# Nanobody design against 3-dehydroquinate synthase

The target is 3-dehydroquinate synthase from an unclassified Clostridium, possibly a single domain of the protein.

Target sequence: MKISFIKYEKDYQIPKLLGMNIEEIKEPEEIDNKIEELKKQKYTTIVIPNELASFSQDIISKYKYDPTLNIIIIPSKDN

Starting nanobody (VHH), numbered sequentially along the chain: QVQLQESGGGLVQAGGSLRLSCAASGSTSSISVLGWYRQAPGKLRELVAAILRSGNTVYADSVKGRFTISRDNAKNTVYLQMNSLKAEDTAVYYCNAFELTGKYARYYWGQGTQVTVSS

Here is the predicted structure of the unmutated complex.
């Protein structure tokens, strides 16, 4: 399993502790293209923070039943 | 589903020590990380320390050298040894479990235990 975390603005200690590859995007709207790029690099699991979930709905739907890519949303720790 | 039960909070003088405990129960096989967060009034909840099943740890800069996290994997229990306590350590301390599977990620939270450091 090859796993990558995508961040926007914030630093995230838990993905770093777990040894995930960490990719940063400059704008939330870049999320779908970044996920496709990582899929081409053979990542099988993409983890995104909750604040990016609303920008990711199209790509989440696209891969919902695809066994080659899992897109996982980390829930907010502040709720 | 995971339940977390904290204990060990209380009132302590500055320079003193406390040891927090948190027992995890339920379906714990997918728990990747156990840890402690804290929240002072009017502030966001912040990570204090976290520990993997392997024993690898991370600490907030403000507690390094003073706090030690450890776990007993057989008991699914995590401990926070807090030494050299300062007034700024006053907060509600929450035990946290992070579950990461191939399909979802989830936080589980305890109810919190109050730590108050008096001068």
């Amino acid at each position: 399993m090859k796993i990558s975390f995508i961040k926007y603005e914030k630093d995230y200690q838990i993905p770093k502790l777990l040894g995930m590859n960490i990719e940063e995007i400059k704008e939330p709207e870049e999320i779908d293209n970044k996920i496709e790029e990582l899929k081409k690099q053979k990542y099988t699991t993409i983890v995104i923070p909750n604040e990016l979930a609303s920008f990711s709905q199209d790509i989440i739907s696209k891969y919902k039943y695809d066994p080659t890519l899992n897109i996982i949303i980390i829930p907010s720790k502040d709720n | 589903q995971v339940q977390l039960q904290e204990s060990g909070g209380g009132l302590v003088q500055a320079g003193g020590s406390l040891r927090l405990s948190c027992a995890a129960s339920g379906s714990t096989s997918s728990i990747s990380v156990l840890g402690w967060y804290r929240q002072a009034p009017g502030k966001l909840r912040e990570l204090v320390a976290a520990i993997l099943r392997s024993g690898n740890t991370v600490y907030a800069d403000s507690v390094k050298g003073r706090f030690t996290i450890s776990r007993d994997n057989a008991k699914n229990t995590v401990y926070l040894q807090m030494n050299s306590l300062k007034a700024e350590d006053t907060a509600v301390y929450y035990c946290n479990a992070f579950e990461l599977t191939g399909k979802y990620a989830r936080y589980y939270w305890g109810q919190g235990t109050q730590v108050t450091v008096s001068s």

All structures here are computer models, and the effects on binding were predicted from them rather than measured.

## Round 1: N56D

With N56D in the nanobody's CDR2, computed binding went down sharply. N56 had only grazed L17, on a helix of the target, and the aspartate variant could not be placed with confidence. Aspartate is nearly the size of asparagine, so the likelier problem was its negative charge beside a hydrophobic residue, although so faint a contact explains little.

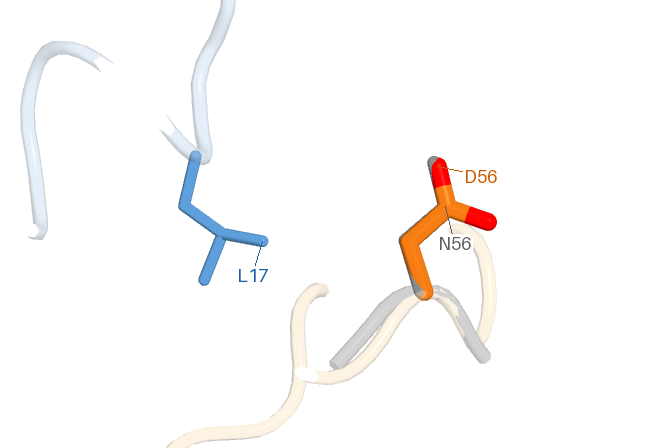
N56D beside target L17, with the variant laid onto the earlier design's pose, the old side chain in gray, the new one in orange and the target's residues in blue. The close-ups each come from a single predicted structure, whose polar contacts are dashed; the text follows the consensus of the predictions, so the two can differ.

## Round 2: T101D

T101D, in CDR3, came out far behind the starting design in the prediction. The threonine had made only marginal contact with I72 on a target strand, and the variant had no reliable binding position. With so little direct contact to lose, the threonine may have mattered more to the shape of the loop than to the interface itself.

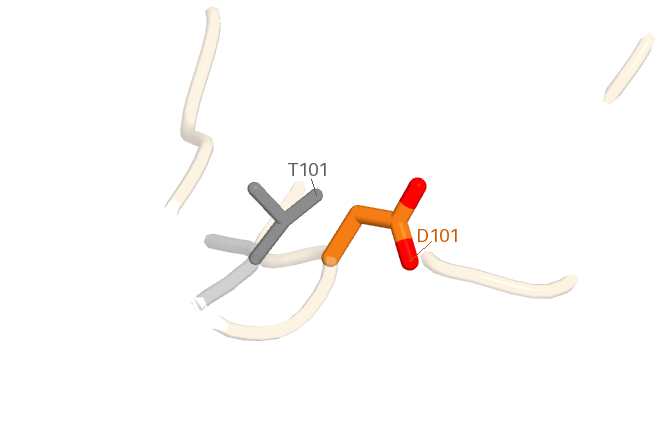
T101D, with the variant laid onto the earlier design's pose and no target residue near enough to draw.

## Round 3: R106H

Predicted binding was much weaker after the CDR3 change R106H. The arginine had brushed P75 in a target loop, and with histidine the model settled on no convincing complex. A long, positively charged side chain had become a shorter, mostly neutral ring, but the light contact with P75 did not account for the loss.

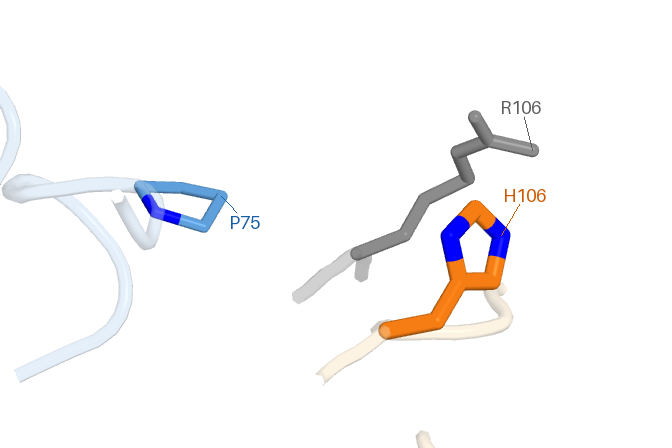
R106H and the nearby target residue P75.

## Round 4: L100W

The L100W variant scored below the starting design. L100, in CDR3, had rested against target I72, a natural pairing of aliphatic side chains, whereas the position of the tryptophan variant was uncertain. Tryptophan preserves the hydrophobic character, so its bulk and rigid shape were the more probable obstacles.

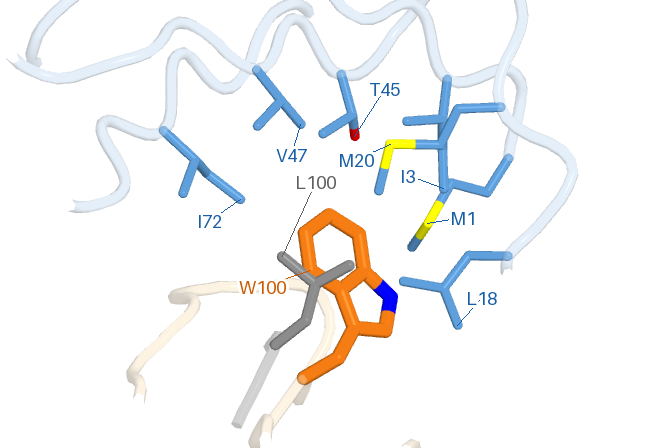
L100W among target residues M1, I3, L18, M20, T45, V47 and I72.

## Round 5: Y107V

Changing CDR3 residue Y107 to valine, Y107V, sent computed binding steeply down. The tyrosine had lain along target I74, P75, S76 and K77, where a strand runs into a loop. No dependable arrangement emerged with valine, which is probably too short to cover that stretch as a broad aromatic ring can.

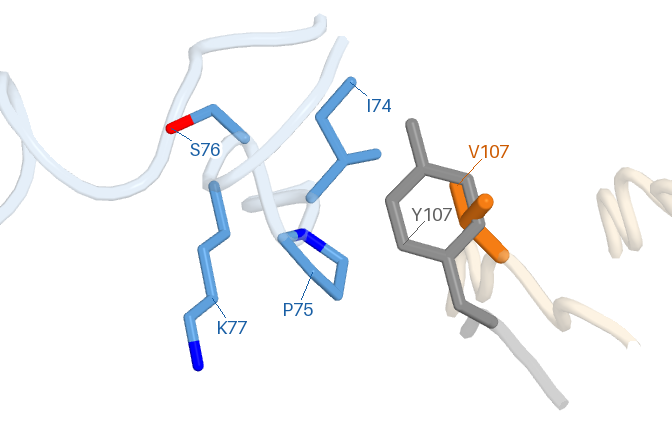
Y107V alongside target I74, P75, S76 and K77.

## Round 6: V58Y

V58Y, in CDR2, came out ahead of the starting design in the prediction. Valine had sat against target L17. Tyrosine kept that contact and also reached far enough to form a hydrogen bond with target Q13, while the nanobody's S32 came into contact with target L18.

This part of the helix presents a polar side chain one turn from a hydrophobic one, and tyrosine plausibly suited both, offering a hydroxyl to the glutamine and a ring to the leucine. The V58Y design became the current lead.

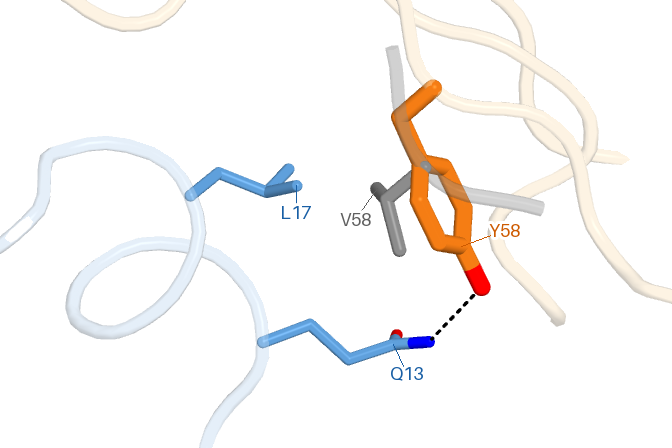
V58Y with target Q13 and L17.

## Round 7: Y104G

Y104G, in CDR3, gave weaker predicted binding than the current lead. Tyrosine and glycine alike only skimmed target I72, and the differences appeared elsewhere. The nanobody's S32 lost target L18, its Y107 lost target S76, and its framework residue W109 moved from target K77 to D78. Glycine may have loosened the loop and let the nanobody shift, which would explain effects so far from the change.

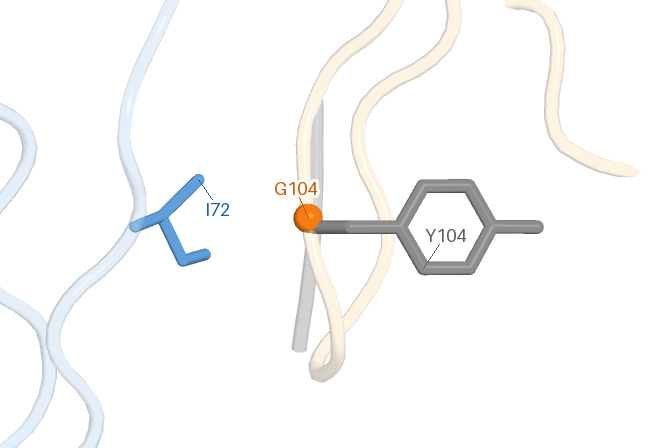
Y104G near target I72.

## Round 8: T101V

With T101V, the design scored far below the current lead. The threonine's slight contact with target I72 gave way to a complex that could not be modelled confidently. Valine has almost the shape of threonine but lacks its hydroxyl. Taken with the aspartate result, this suggested that the loop needed the particular combination of a branched side chain and a hydroxyl.

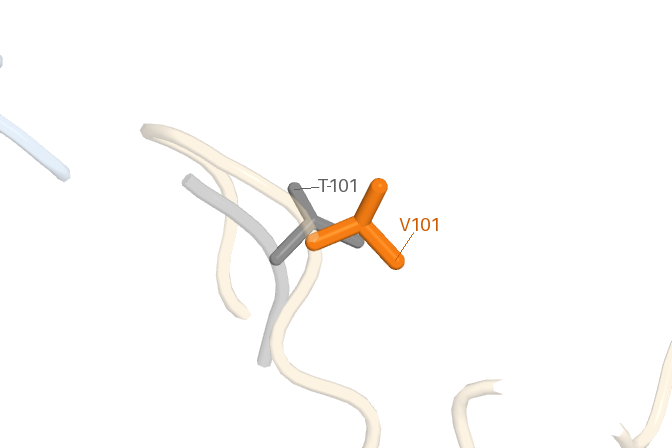
T101V, with the variant laid onto the earlier design's pose and no target residue within drawing range.

## Round 9: G102P and Y104R

Two CDR3 changes, G102P and Y104R, together left computed binding about level with the current lead. G102 had been at the fringe of target N70 and I72, and proline instead leaned against target M1. R104 stayed in faint contact with target I72, as the tyrosine had, and the nanobody's L100 picked up target I3 and M20.

The added hydrophobic contacts brought no net predicted gain. Both changes may have been neutral, or one may have offset the other. Neither was carried forward.

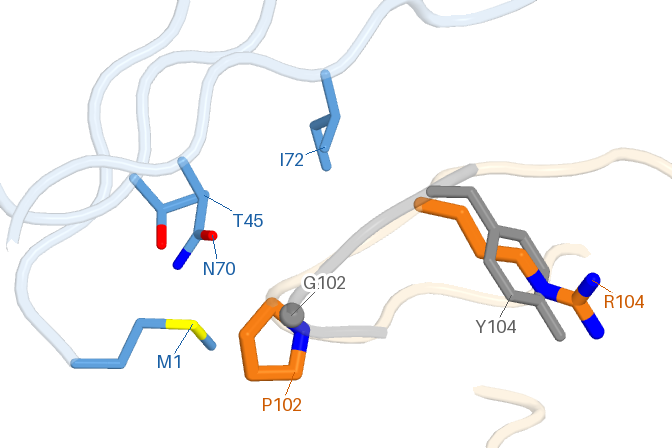
G102P and Y104R with target M1, T45, N70 and I72.

## Round 10: F98L

F98L, in CDR3, made predicted binding far weaker. The phenylalanine had bridged I14 and L18 on the target's helix and I74 on its strand, and the leucine variant found no well-defined position. Hydrophobicity alone was evidently insufficient, and spanning this patch probably took the breadth of the ring.

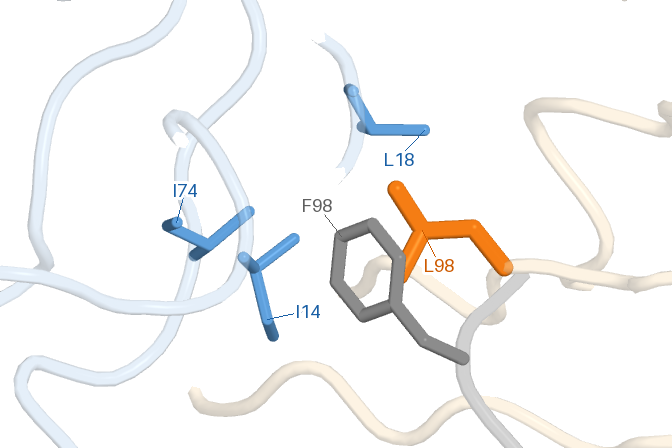
F98L facing target I14, L18 and I74.

## Round 11: G102Q

Computed binding went up with G102Q. Where glycine had only skirted target N70 and I72, glutamine lay against target M1. Its methylene groups can provide a nonpolar surface for methionine while the amide remains available to water. Proline had also reached M1, without a net gain in its paired variant, so that contact may not have been the whole explanation. The design carrying V58Y and G102Q became the current lead.

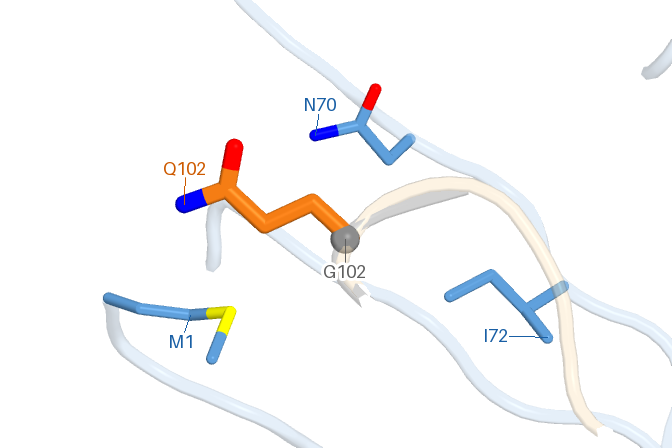
G102Q near target M1, N70 and I72.

## Round 12: Y107V

Made on the current lead, Y107V again came out far behind in the prediction. Here the tyrosine had been lying against target P75, S76 and K77, and the valine variant once more lacked a trustworthy placement. The changes at nanobody positions 58 and 102 had apparently not relieved the need for a large side chain along this target loop.

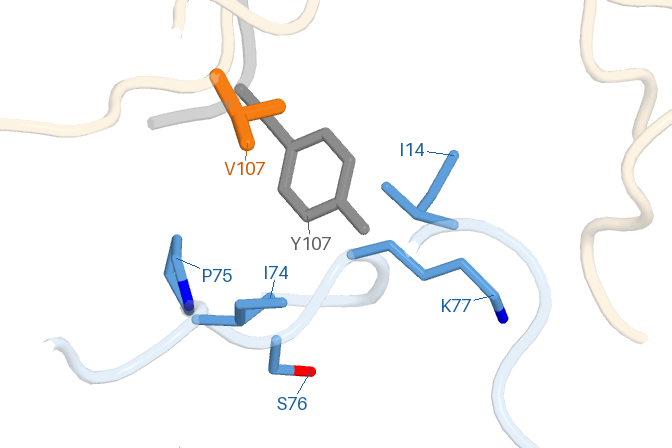
Y107V with target I14 and I74 through K77, with the variant laid onto the earlier design's pose.

## Round 13: T101V

T101V, repeated in the design containing Q102, brought computed binding down a long way. This time the complex could be modelled, and valine grazed target I72 just as threonine had. The contact that disappeared was between the nanobody's Y107 and target K77. That fitted an indirect role for T101 in holding CDR3 in shape, though it did not establish one.

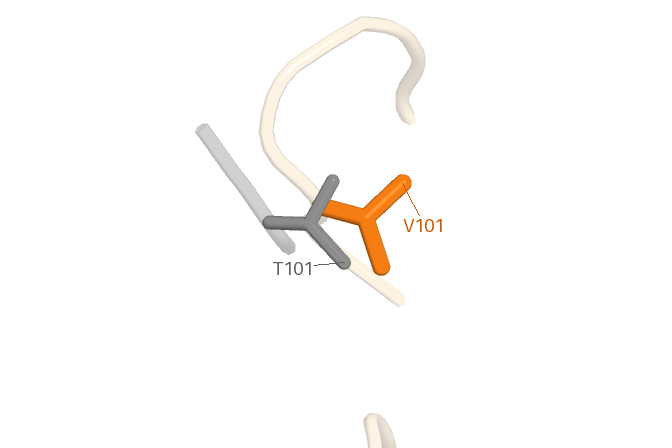
T101V, with no target residue close enough to be shown.

## Round 14: A105L

The CDR3 variant A105L scored well below the current lead, by a large margin. Alanine had fitted against target I74, and with leucine the model could not locate the nanobody reliably. A methyl group allows the loop to lie close to the strand, and the larger leucine probably had no room there despite its compatible chemistry.

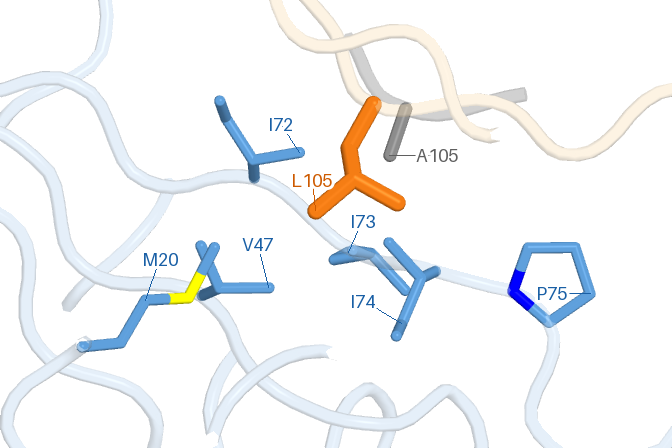
A105L surrounded by target M20, V47 and I72 through P75.

## Round 15: L52R

Predicted binding was much weaker with L52R in CDR2. Leucine had nestled against target L17 and L18. Arginine retained both contacts and added a hydrogen bond to the backbone of L17, but the nanobody's S32 lost target L18 and its L100 lost target I72. Accommodating a long, charged side chain beside these leucines may have disturbed the wider fit by more than a hydrogen bond could repay.

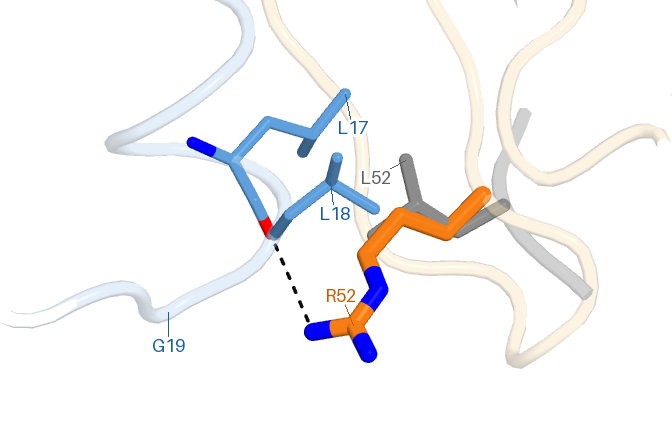
L52R next to target L17, L18 and G19.

## Round 16: F98D

F98D fell far behind the current lead in the prediction. The ring's contacts with target I14, L18 and I74 were replaced by an unresolved binding arrangement. Like leucine, aspartate lacked the breadth of phenylalanine, and it also brought a charge to a hydrophobic patch, where shedding its bound water would be costly.

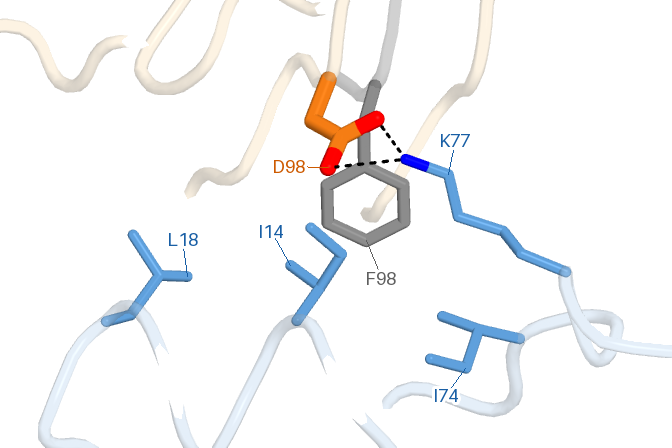
F98D with target I14, L18, I74 and K77.

## Round 17: Y107D

After Y107D, computed binding dropped heavily. Tyrosine had covered target P75, S76 and K77, whereas aspartate made only glancing contact with target I74 and P75. Although K77 offered an opposite charge, no salt bridge appeared. Together with the valine variants, this pointed to a need for reach and surface area at this position.

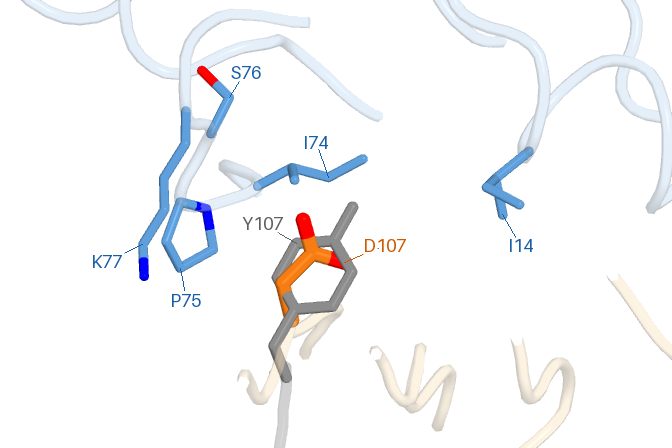
Y107D beside target I14 and I74 through K77.

## Round 18: Y58R

The Y58R design scored far below the current lead. Arginine kept the contact with target L17 but lost the tyrosine's hydrogen bond to target Q13, and the nanobody's framework residue Y37 parted from target K77. Length and hydrogen-bonding capacity were therefore not enough. A rigid, uncharged ring seemed to suit the helix better than a flexible, charged chain.

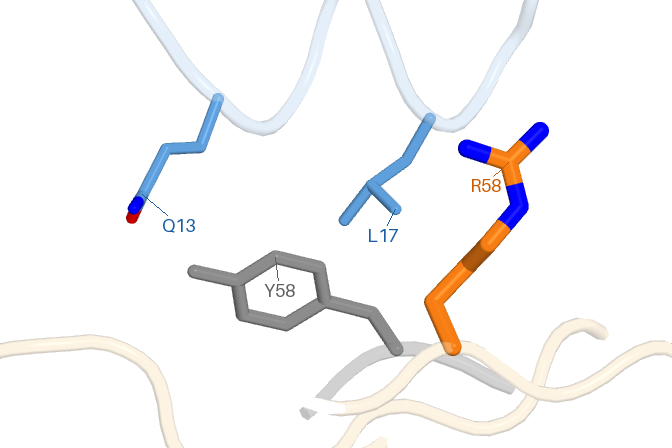
Y58R with target Q13 and L17.

## Round 19: L52T and Q102L

Combining L52T in CDR2 with Q102L in CDR3 gave stronger predicted binding than the current lead. The smaller threonine stayed against target L17 but gave up L18. L102 exchanged the glutamine's firmer contact with target M1 for light contacts with M1, T45, N70 and I72. Meanwhile, the nanobody's Y58 came to rest against target Q13.

The contacts did not clearly explain the gain, although a smaller residue at position 52 may have let CDR2 settle against the helix. Neither change was tested alone, so the credit belonged to the pair, and both were kept.

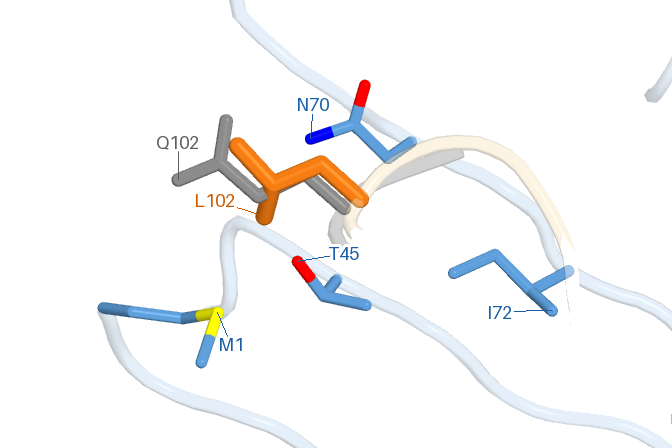
Q102L near target M1, T45, N70 and I72.

## The final design

The best design overall was the one from round 19, which differed from the start by L52T, V58Y and G102L. Its predicted binding was far stronger than that of the starting nanobody, and its interface was modelled with moderate confidence.

Final sequence: QVQLQESGGGLVQAGGSLRLSCAASGSTSSISVLGWYRQAPGKLRELVAAITRSGNTYYADSVKGRFTISRDNAKNTVYLQMNSLKAEDTAVYYCNAFELTLKYARYYWGQGTQVTVSS

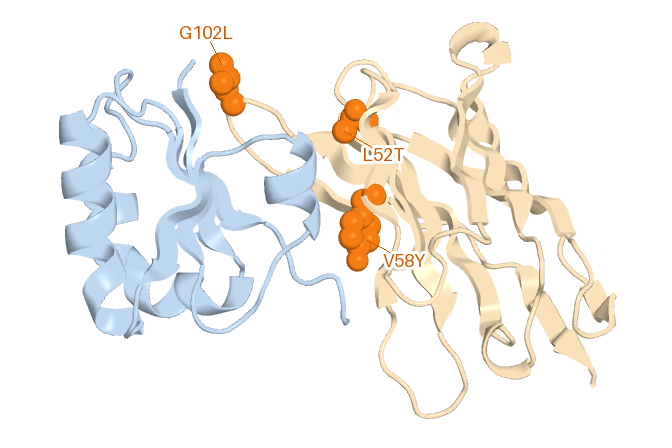
The whole final complex, with the target in pale blue, the nanobody in pale orange and the side chains that differ from the start as orange spheres.

## What this target wants from a binder

The predictions favored close, largely hydrophobic coverage of the target's helical residues Q13, I14, L17 and L18, its strand residues I72 and I74, and its loop from P75 to K77. On the nanobody, CDR3 supplied much of this. The models preferred an aromatic F98 bridging helix and strand, a broad Y107 along the loop, a medium-sized L100 against the target's I72 and a small A105 against its I74.

At the helix, they favored tyrosine at nanobody position 58, able to meet both the target's Q13 and L17, and an uncharged residue of modest size at position 52. The nanobody's S32, V33 and L47 completed that side, while its Y37 and W109 met the target's K77, but none of these was varied. Position 102 offered room for change: glutamine improved on glycine in the prediction, and leucine did better still in company with T52.

The predictions argued against shrinking F98 or Y107, enlarging L100 or A105, and placing glycine at position 104. They also disfavored aspartate at positions 56, 98, 101 and 107, and arginine at 52 and 58. Finally, they favored keeping N56, T101 and R106, whose replacement was costly in the models even though each hardly met the target.